Biochemist: What are the two sequences?

Structural biologist: The target is a DUF4873 domain-containing protein from Yinghuangia seranimata, possibly just one domain of it: MENYAGTATILAGGTSYPCTAELVAAEFGAGGTAEWGGRLSVEDPDTAWAVTDAADPHVRLDGGEGPFTVAEVEGDTVLRIVGAGPVPWRT

The starting binder is a nanobody, numbered sequentially rather than by an antibody scheme: QVQLVESGGGLVQAGGSLRLSCAASGFAFKFYNMYWYRQAPGKEREWVAAIFARDGSTEYADSVKGRFTISRDNAKNTVYLQMNSLKPEDTAVYYCYVFDGGEYWGQGTQVTVSA

Modelled complex:
Amino acid sequence: MENYAGTATILAGGTSYPCTAELVAAEFGAGGTAEWGGRLSVEDPDTAWAVTDAADPHVRLDGGEGPFTVAEVEGDTVLRIVGAGPVPWRT
Amino acid sequence: QVQLVESGGGLVQAGGSLRLSCAASGFAFKFYNMYWYRQAPGKEREWVAAIFARDGSTEYADSVKGRFTISRDNAKNTVYLQMNSLKPEDTAVYYCYVFDGGEYWGQGTQVTVSA
């Protein structure tokens, strides 16, 4: 599996929020299609809620950007996410 | 704690059918894509089918396309594999799989297709 760990930016509701990303990509199927997802850690619970409430959040990394869904919130400030589309750190 | 439990395997004659179930717990099932894999003796584990959470779309390995159908029931946290027109080549342990940033596998259920 391939990893991304580092600083990142969440784009949600027209606002940018700093975060720390711990993301993993894994391949499935015959076509080299990848899933990506993991944890985005935000500064405070209000930020976590704002991102969870946003309609089409994206995470911007050094090298790319991708949309995601928030599946769960851990400890008020950690978002468990499921990414969509191409793996954003592979551009 | 993520847990995946497969059931429904058994012995069946070629041309027969089986329906596998995978009961999931410990995660927000409805947000995650679900997968079936299988492993025959002496072979590597191979992907069989996927069902995607965003739109409910499905994909299949060429070897099972038209014979197998993956489906899910989000209310029951369960994914299914309907296997029709079974062949001896389908004999394998079948595994349910989810990726949530980590990989999780069920314990598997044996399917044996006799000639």
């Amino acid at each position: 599996m391939e990893n991304y760990a580092g600083t990142a930016t969440i784009l949600a509701g027209g606002t940018s929020y700093p975060c720390t990303a711990e993301l993993v990509a894994a391949e499935f199927g015959a076509g080299g299609t990848a899933e990506w997802g993991g944890r985005l850690s935000v500064e405070d619970p209000d930020t976590a809620w704002a991102v969870t409430d946003a309609a089409d959040p994206h995470v911007r990394l050094d090298g790319g950007e991708g949309p995601f869904t928030v599946a769960e919130v851990e400890g008020d400030t950690v978002l468990r996410i499921v990414g969509a589309g191409p793996v954003p750190w592979r551009t | 704690q993520v847990q995946l439990v497969e059931s429904g395997g058994g012995l069946v004659q070629a041309g027969g059918s089986l329906r596998l179930s995978c009961a999931a717990s410990g995660f927000a099932f409805k947000f995650y894509n679900m997968y079936w894999y299988r492993q025959a003796p002496g072979k590597e584990r191979e992907w069989v089918a996927a069902i995607f959470a965003r739109d409910g779309s499905t994909e299949y390995a060429d070897s099972v396309k038209g014979r197998f159908t993956i489906s899910r029931d989000n209310a029951k946290n369960t994914v299914y594999l309907q296997m029709n027109s079974l062949k001896p080549e389908d004999t394998a342990v079948y595994y349910c799989y989810v990726f949530d940033g980590g990989e999780y596998w069920g314990q598997g259920t044996q399917v044996t297709v006799s000639a």

Biochemist: Where do they meet?

Structural biologist: Mostly on the target's strands. Binder CDR1 lies against target F28, E35, T69, A71, E72 and V82, CDR2 reaches target F28, T69 and A84, and CDR3 covers target M1, V24 to A26, E35, W36 and R80. All structures and binding outcomes here come from prediction, not measurement.

Biochemist: What does Y32L do in CDR1?

Structural biologist: It is predicted to bind worse. Binder Y32 rests on target A71 and V82, whereas the leucine mutant has no reliable pose. A flat ring may cover those small hydrophobic residues better than a branched chain.

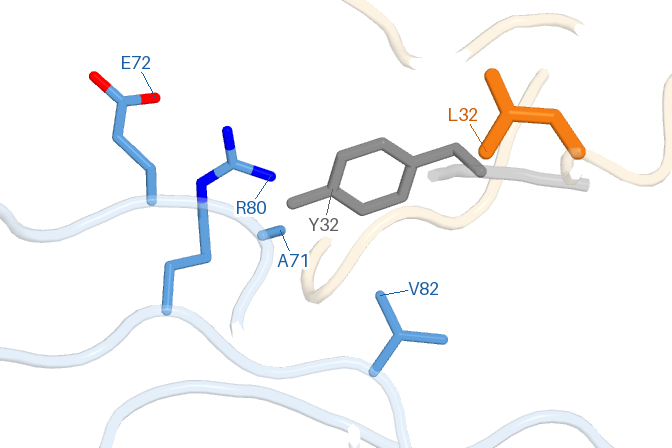
Y32L near target A71, E72, R80 and V82, with the old side chain gray, the new one orange and target residues blue. The close-ups each come from a single predicted structure, whose polar contacts are dashed; the text follows the consensus of the predictions, so the two can differ.

Biochemist: And Y32F, which keeps the ring?

Structural biologist: That also comes out behind in the prediction. Only the hydroxyl is removed, yet the placement becomes uncertain. Tyrosine's packing on target A71 and V82 doesn't explain why.

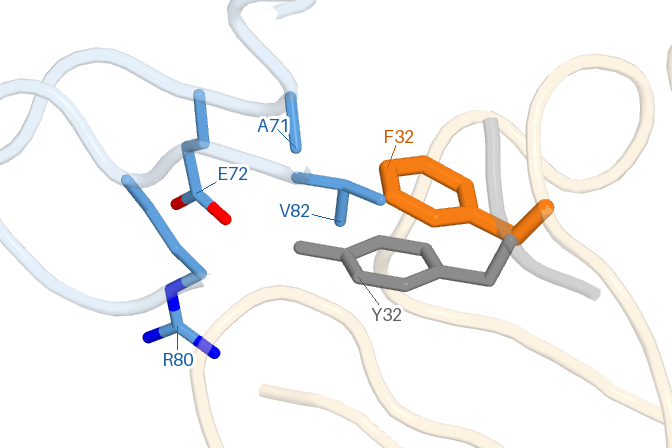
Y32F with target A71, E72, R80 and V82.

Biochemist: What about F99H in CDR3?

Structural biologist: Predicted binding is greatly reduced. Binder F99 spans target M1, V24, A25, A26, E35 and W36, and with histidine no dependable pose emerges. A smaller, polar ring probably suits this largely nonpolar patch poorly.

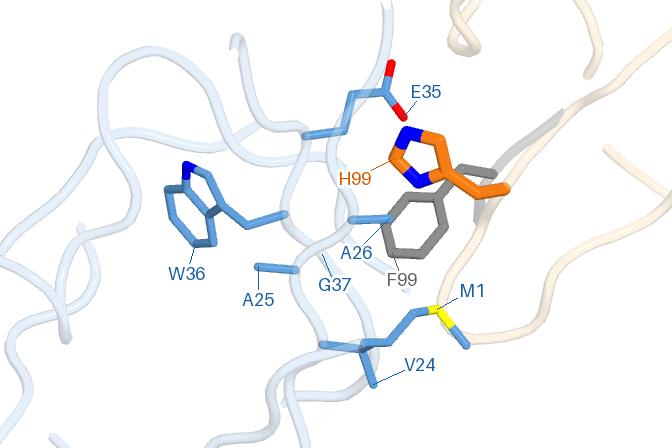
F99H laid onto the earlier design's pose, with target M1, V24, A25, A26, E35, W36 and G37.

Biochemist: How does F27Y fare in CDR1?

Structural biologist: It is predicted to destabilize the complex severely. Binder F27 only grazes target E72, so its contacts hardly account for the mutant's uncertain docking. The added hydroxyl might disturb the loop's own packing.

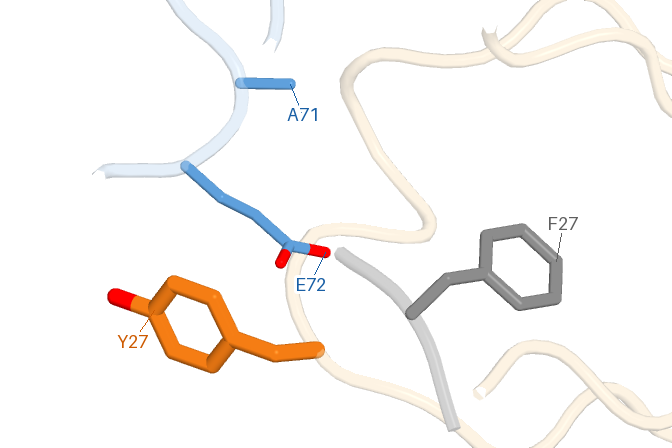
F27Y beside target A71 and E72.

Biochemist: Suppose position 32 takes a charge, with Y32E?

Structural biologist: That falls far behind in the prediction, with no trustworthy pose. A carboxylate replaces the ring over target A71 and V82, where it would presumably shed water without gaining a polar partner.

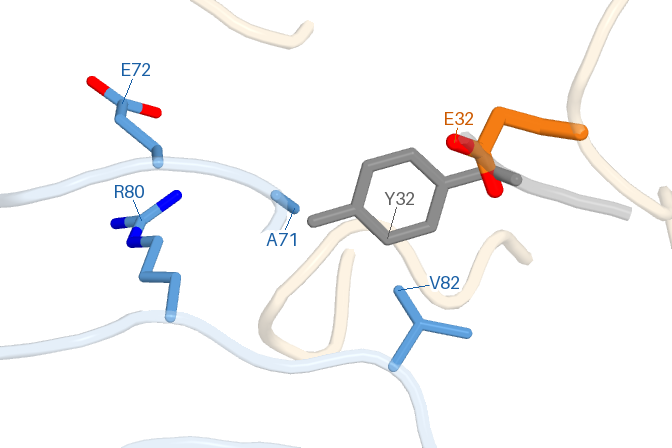
Y32E with target A71, E72, R80 and V82.

Biochemist: And A28Y+F31W+Y35N, all in CDR1?

Structural biologist: This mutant is predicted to bind much worse. In the baseline, still the starting design, binder A28 touches target E72 and hydrogen-bonds to it through the backbone. Binder F31 lies on target T69 and A71, and binder Y35 meets target F28 and hydrogen-bonds to target E35. Enlarging two side chains and shrinking the third leaves the pose unresolved, and no single replacement can be blamed.

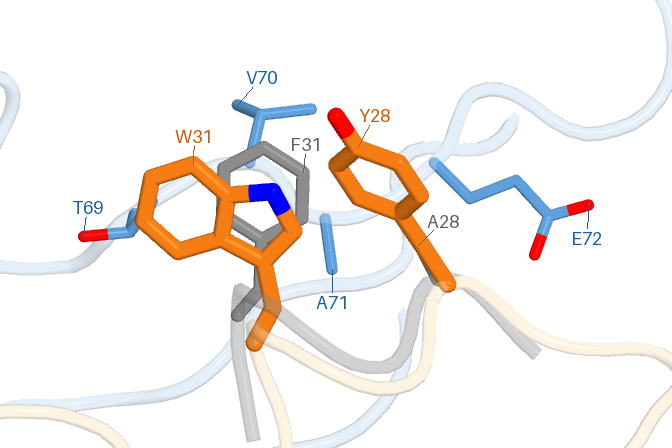
F31W and A28Y near target T69, V70, A71 and E72.

Biochemist: What happens with E103F in CDR3?

Structural biologist: Predicted binding is essentially unchanged. Binder E103 touches target M1. Phenylalanine keeps that contact and adds target A26, but binder F99 loses M1, so the changes may cancel. The baseline stays.

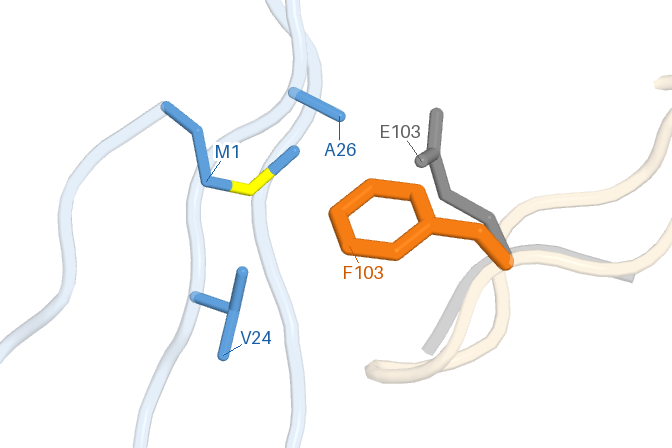
E103F with target M1, V24 and A26.

Biochemist: And G101E, in the same loop?

Structural biologist: It is predicted to boost binding greatly. The glycine merely brushes target V24, G37 and G38. Glutamate lies against target G38 and R39 and forms salt bridges with both R39 and R80, which likely explains the gain. Elsewhere, binder R54 pairs with target D56, and binder Y35 and W47 reach target A30. Binder A28 lets go of target E72, and Y35 of target F28. This becomes the baseline.

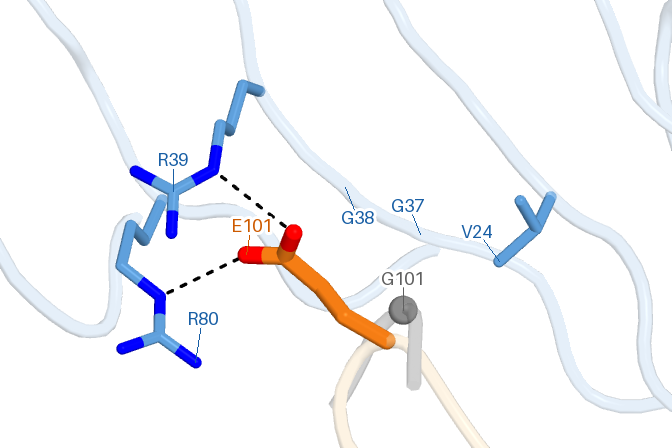
G101E with target V24, G37, G38, R39 and R80.

Biochemist: What does N33G+E101K+G102M do to that baseline?

Structural biologist: Predicted binding drops sharply, and the nanobody has no convincing placement. Glycine removes binder N33's hydrogen bond to target E35, lysine puts a positive charge where glutamate paired with target R39 and R80, and methionine adds bulk where glycine skimmed target M1. Repulsion is a plausible cause, but the three effects can't be separated.

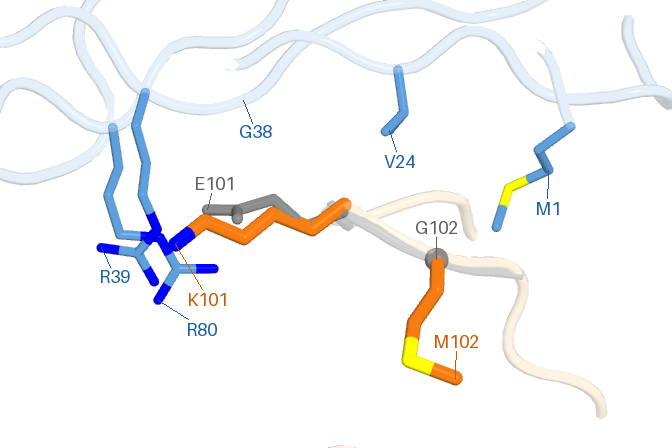
E101K and G102M laid onto the earlier design's pose, with target M1, V24, G38, R39 and R80.

Biochemist: How about Y97M, at the base of CDR3?

Structural biologist: It comes out ahead in the prediction. Tyrosine scarcely reaches target A26 and F28, while methionine settles against F28, perhaps because a flexible chain fits around that ring more easily. Binder Y35 regains target F28, W47 regains target G29, and F52 meets target T33, although contacts with target A30, W36 and A26 are lost by binder Y35, F99 and E103, respectively. The baseline is now Y97M+G101E.

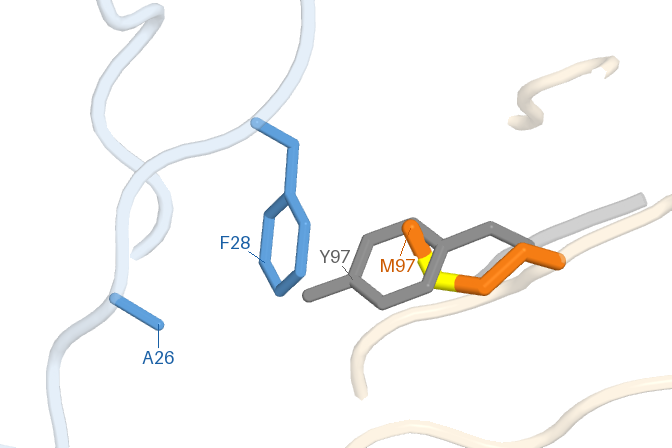
Y97M with target A26 and F28.

Biochemist: What does Y32F do in this background?

Structural biologist: Predicted binding stays about level. Phenylalanine covers target A71 and V82 just as tyrosine does, and binder E101 picks up target V24. The hydroxyl seems dispensable here, unlike in the starting design, perhaps because the rest of the interface now holds the pose. The baseline keeps tyrosine.

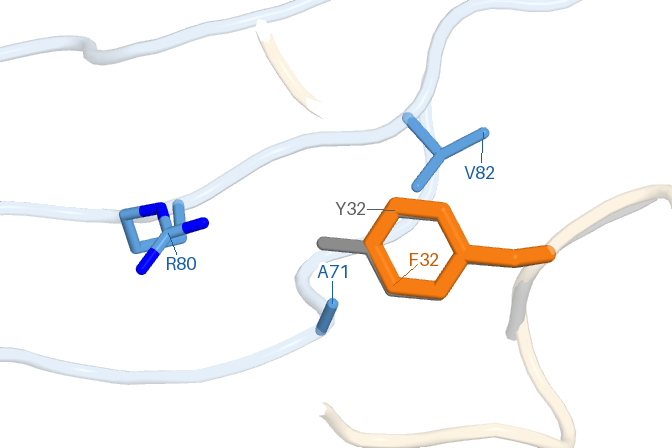
Y32F with target A71, R80 and V82.

Biochemist: And F99V?

Structural biologist: It is predicted to diminish binding drastically. In this baseline, binder F99 touches target M1, V24, A25, A26, F28 and E35, and valine retains only E35. The nanobody shifts: its W47 and F52 leave target A30 and T33 for F28, and its Y37 moves a hydrogen bond from the backbone of target G29 to that of E27. Taken with the histidine mutant, this suggests the position needs size as well as hydrophobicity.

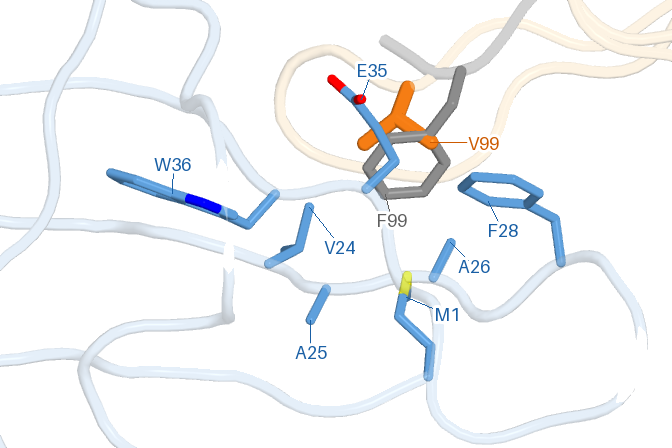
F99V with target M1, V24, A25, A26, F28, E35 and W36.

Biochemist: What about Y32F+Y35H+E103I?

Structural biologist: The combination is predicted to stabilize the complex, and it becomes the baseline. Binder F32 stays on target A71 and V82. Binder H35 keeps tyrosine's contact with target F28 and hydrogen bond to target E35, though it no longer packs against E35. Isoleucine takes glutamate's place on target F28, a reasonable nonpolar match. Binder Y37 loses its hydrogen bond to the backbone of target G29. Y32F alone made no difference, which points toward the other two without distinguishing them.

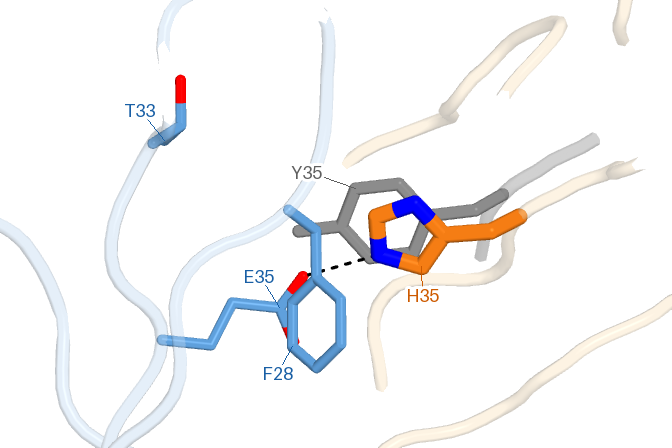
Y35H with target F28, T33 and E35.

Biochemist: And N33D+G102M+I103S?

Structural biologist: That is predicted to bind far worse. Aspartate turns binder N33's hydrogen bond with target E35 into a meeting of like charges. Serine has little of isoleucine's contact with target F28, and methionine, like glycine, hardly reaches target M1. Binder R54 gains target P67 but loses its hydrogen bond to target T69, and binder E101 stops packing against target R39. Repulsion and lost packing could both contribute.

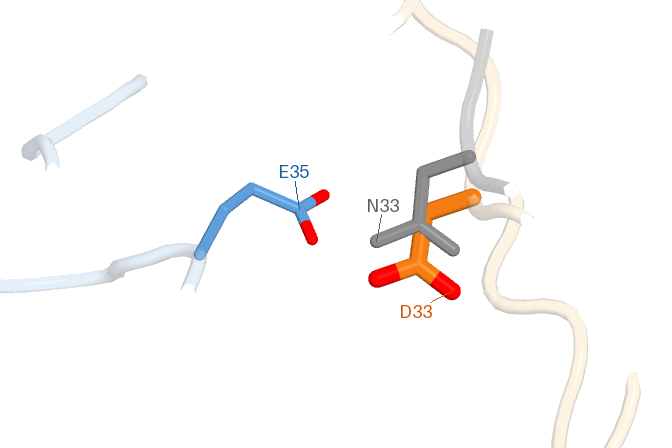
N33D beside target E35.

Biochemist: How does F52H fare in CDR2?

Structural biologist: It comes out about even in the prediction. Binder F52 rests on target T33, while histidine makes no lasting contact, so that packing apparently adds little. The baseline keeps phenylalanine.

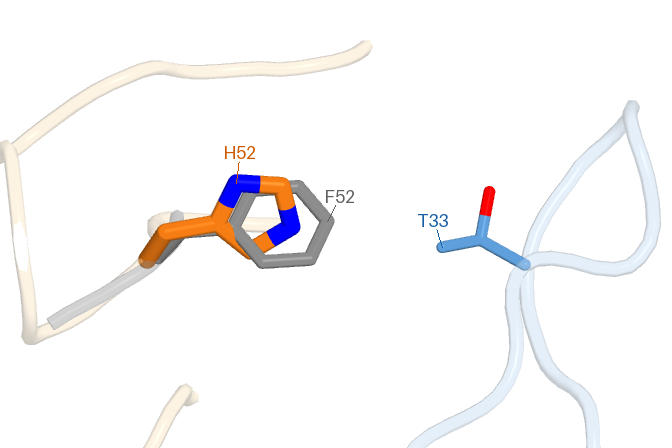
F52H near target T33.

Biochemist: What if H35Y restores the original residue?

Structural biologist: Predicted binding is strongly reduced. Since only this position changes, histidine clearly matters to the prediction in this background. The contacts don't show why: tyrosine still meets target F28 and hydrogen-bonds to target E35, even adding packing on E35, and binder F99 gains target W36. The smaller ring may simply fit better.

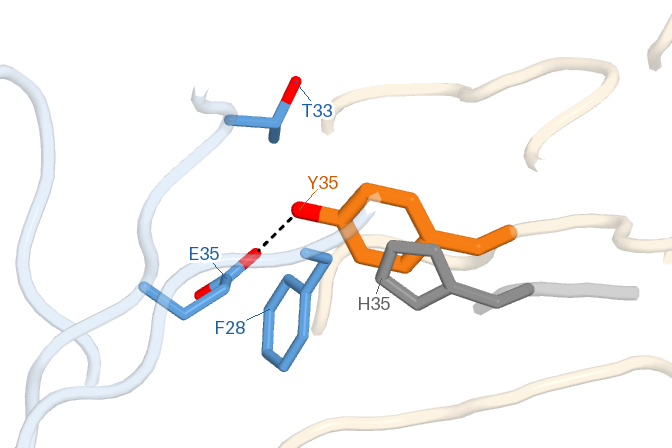
H35Y with target F28, T33 and E35.

Biochemist: And F31D in CDR1?

Structural biologist: It is predicted to bind worse. Aspartate still touches target T69 and A71, but offers a charge and less nonpolar surface than phenylalanine. Binder R54 also loses its hydrogen bond to target T69. Either change could explain the decline.

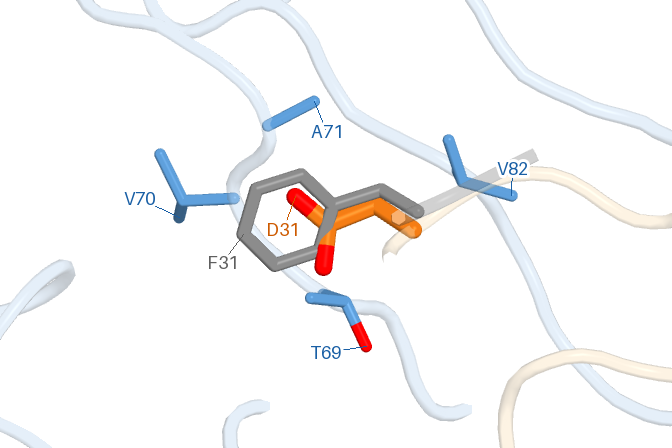
F31D with target T69, V70, A71 and V82.

Biochemist: Which design is best overall?

Structural biologist: Y32F+Y35H+Y97M+G101E+E103I, which has a confidently modelled interface and is predicted to bind far better than the starting design: QVQLVESGGGLVQAGGSLRLSCAASGFAFKFFNMHWYRQAPGKEREWVAAIFARDGSTEYADSVKGRFTISRDNAKNTVYLQMNSLKPEDTAVYYCMVFDEGIYWGQGTQVTVSA

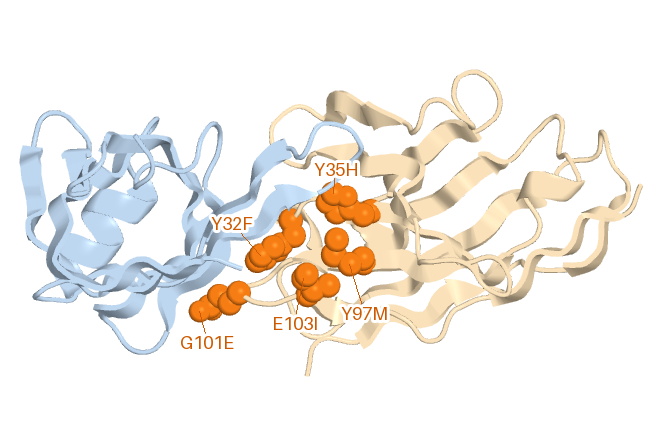
The whole final complex, with the target pale blue, the binder pale orange and side chains that differ from the start as orange spheres.

Biochemist: So what does this target want from a binder?

Structural biologist: The predictions favor a large hydrophobic ring at binder 99, over target V24 to A26, and glutamate at binder 101, joining D100 opposite the target's arginines, R39 and R80. Around target F28 they favor methionine at binder 97 and histidine at 35, with isoleucine at 103 less firmly supported. Binder H35 and N33 supply hydrogen bonds to target E35. Aromatic rings at binder 31 and 32 suit target T69, A71 and V82, while binder 52 tolerates histidine.

They disfavor a small or polar residue at binder 99, an acid at 31 or 32, tyrosine at 27, and a return to tyrosine at 35. Like charges facing target E35 or the arginines also look unfavorable, though that evidence comes only from combined replacements.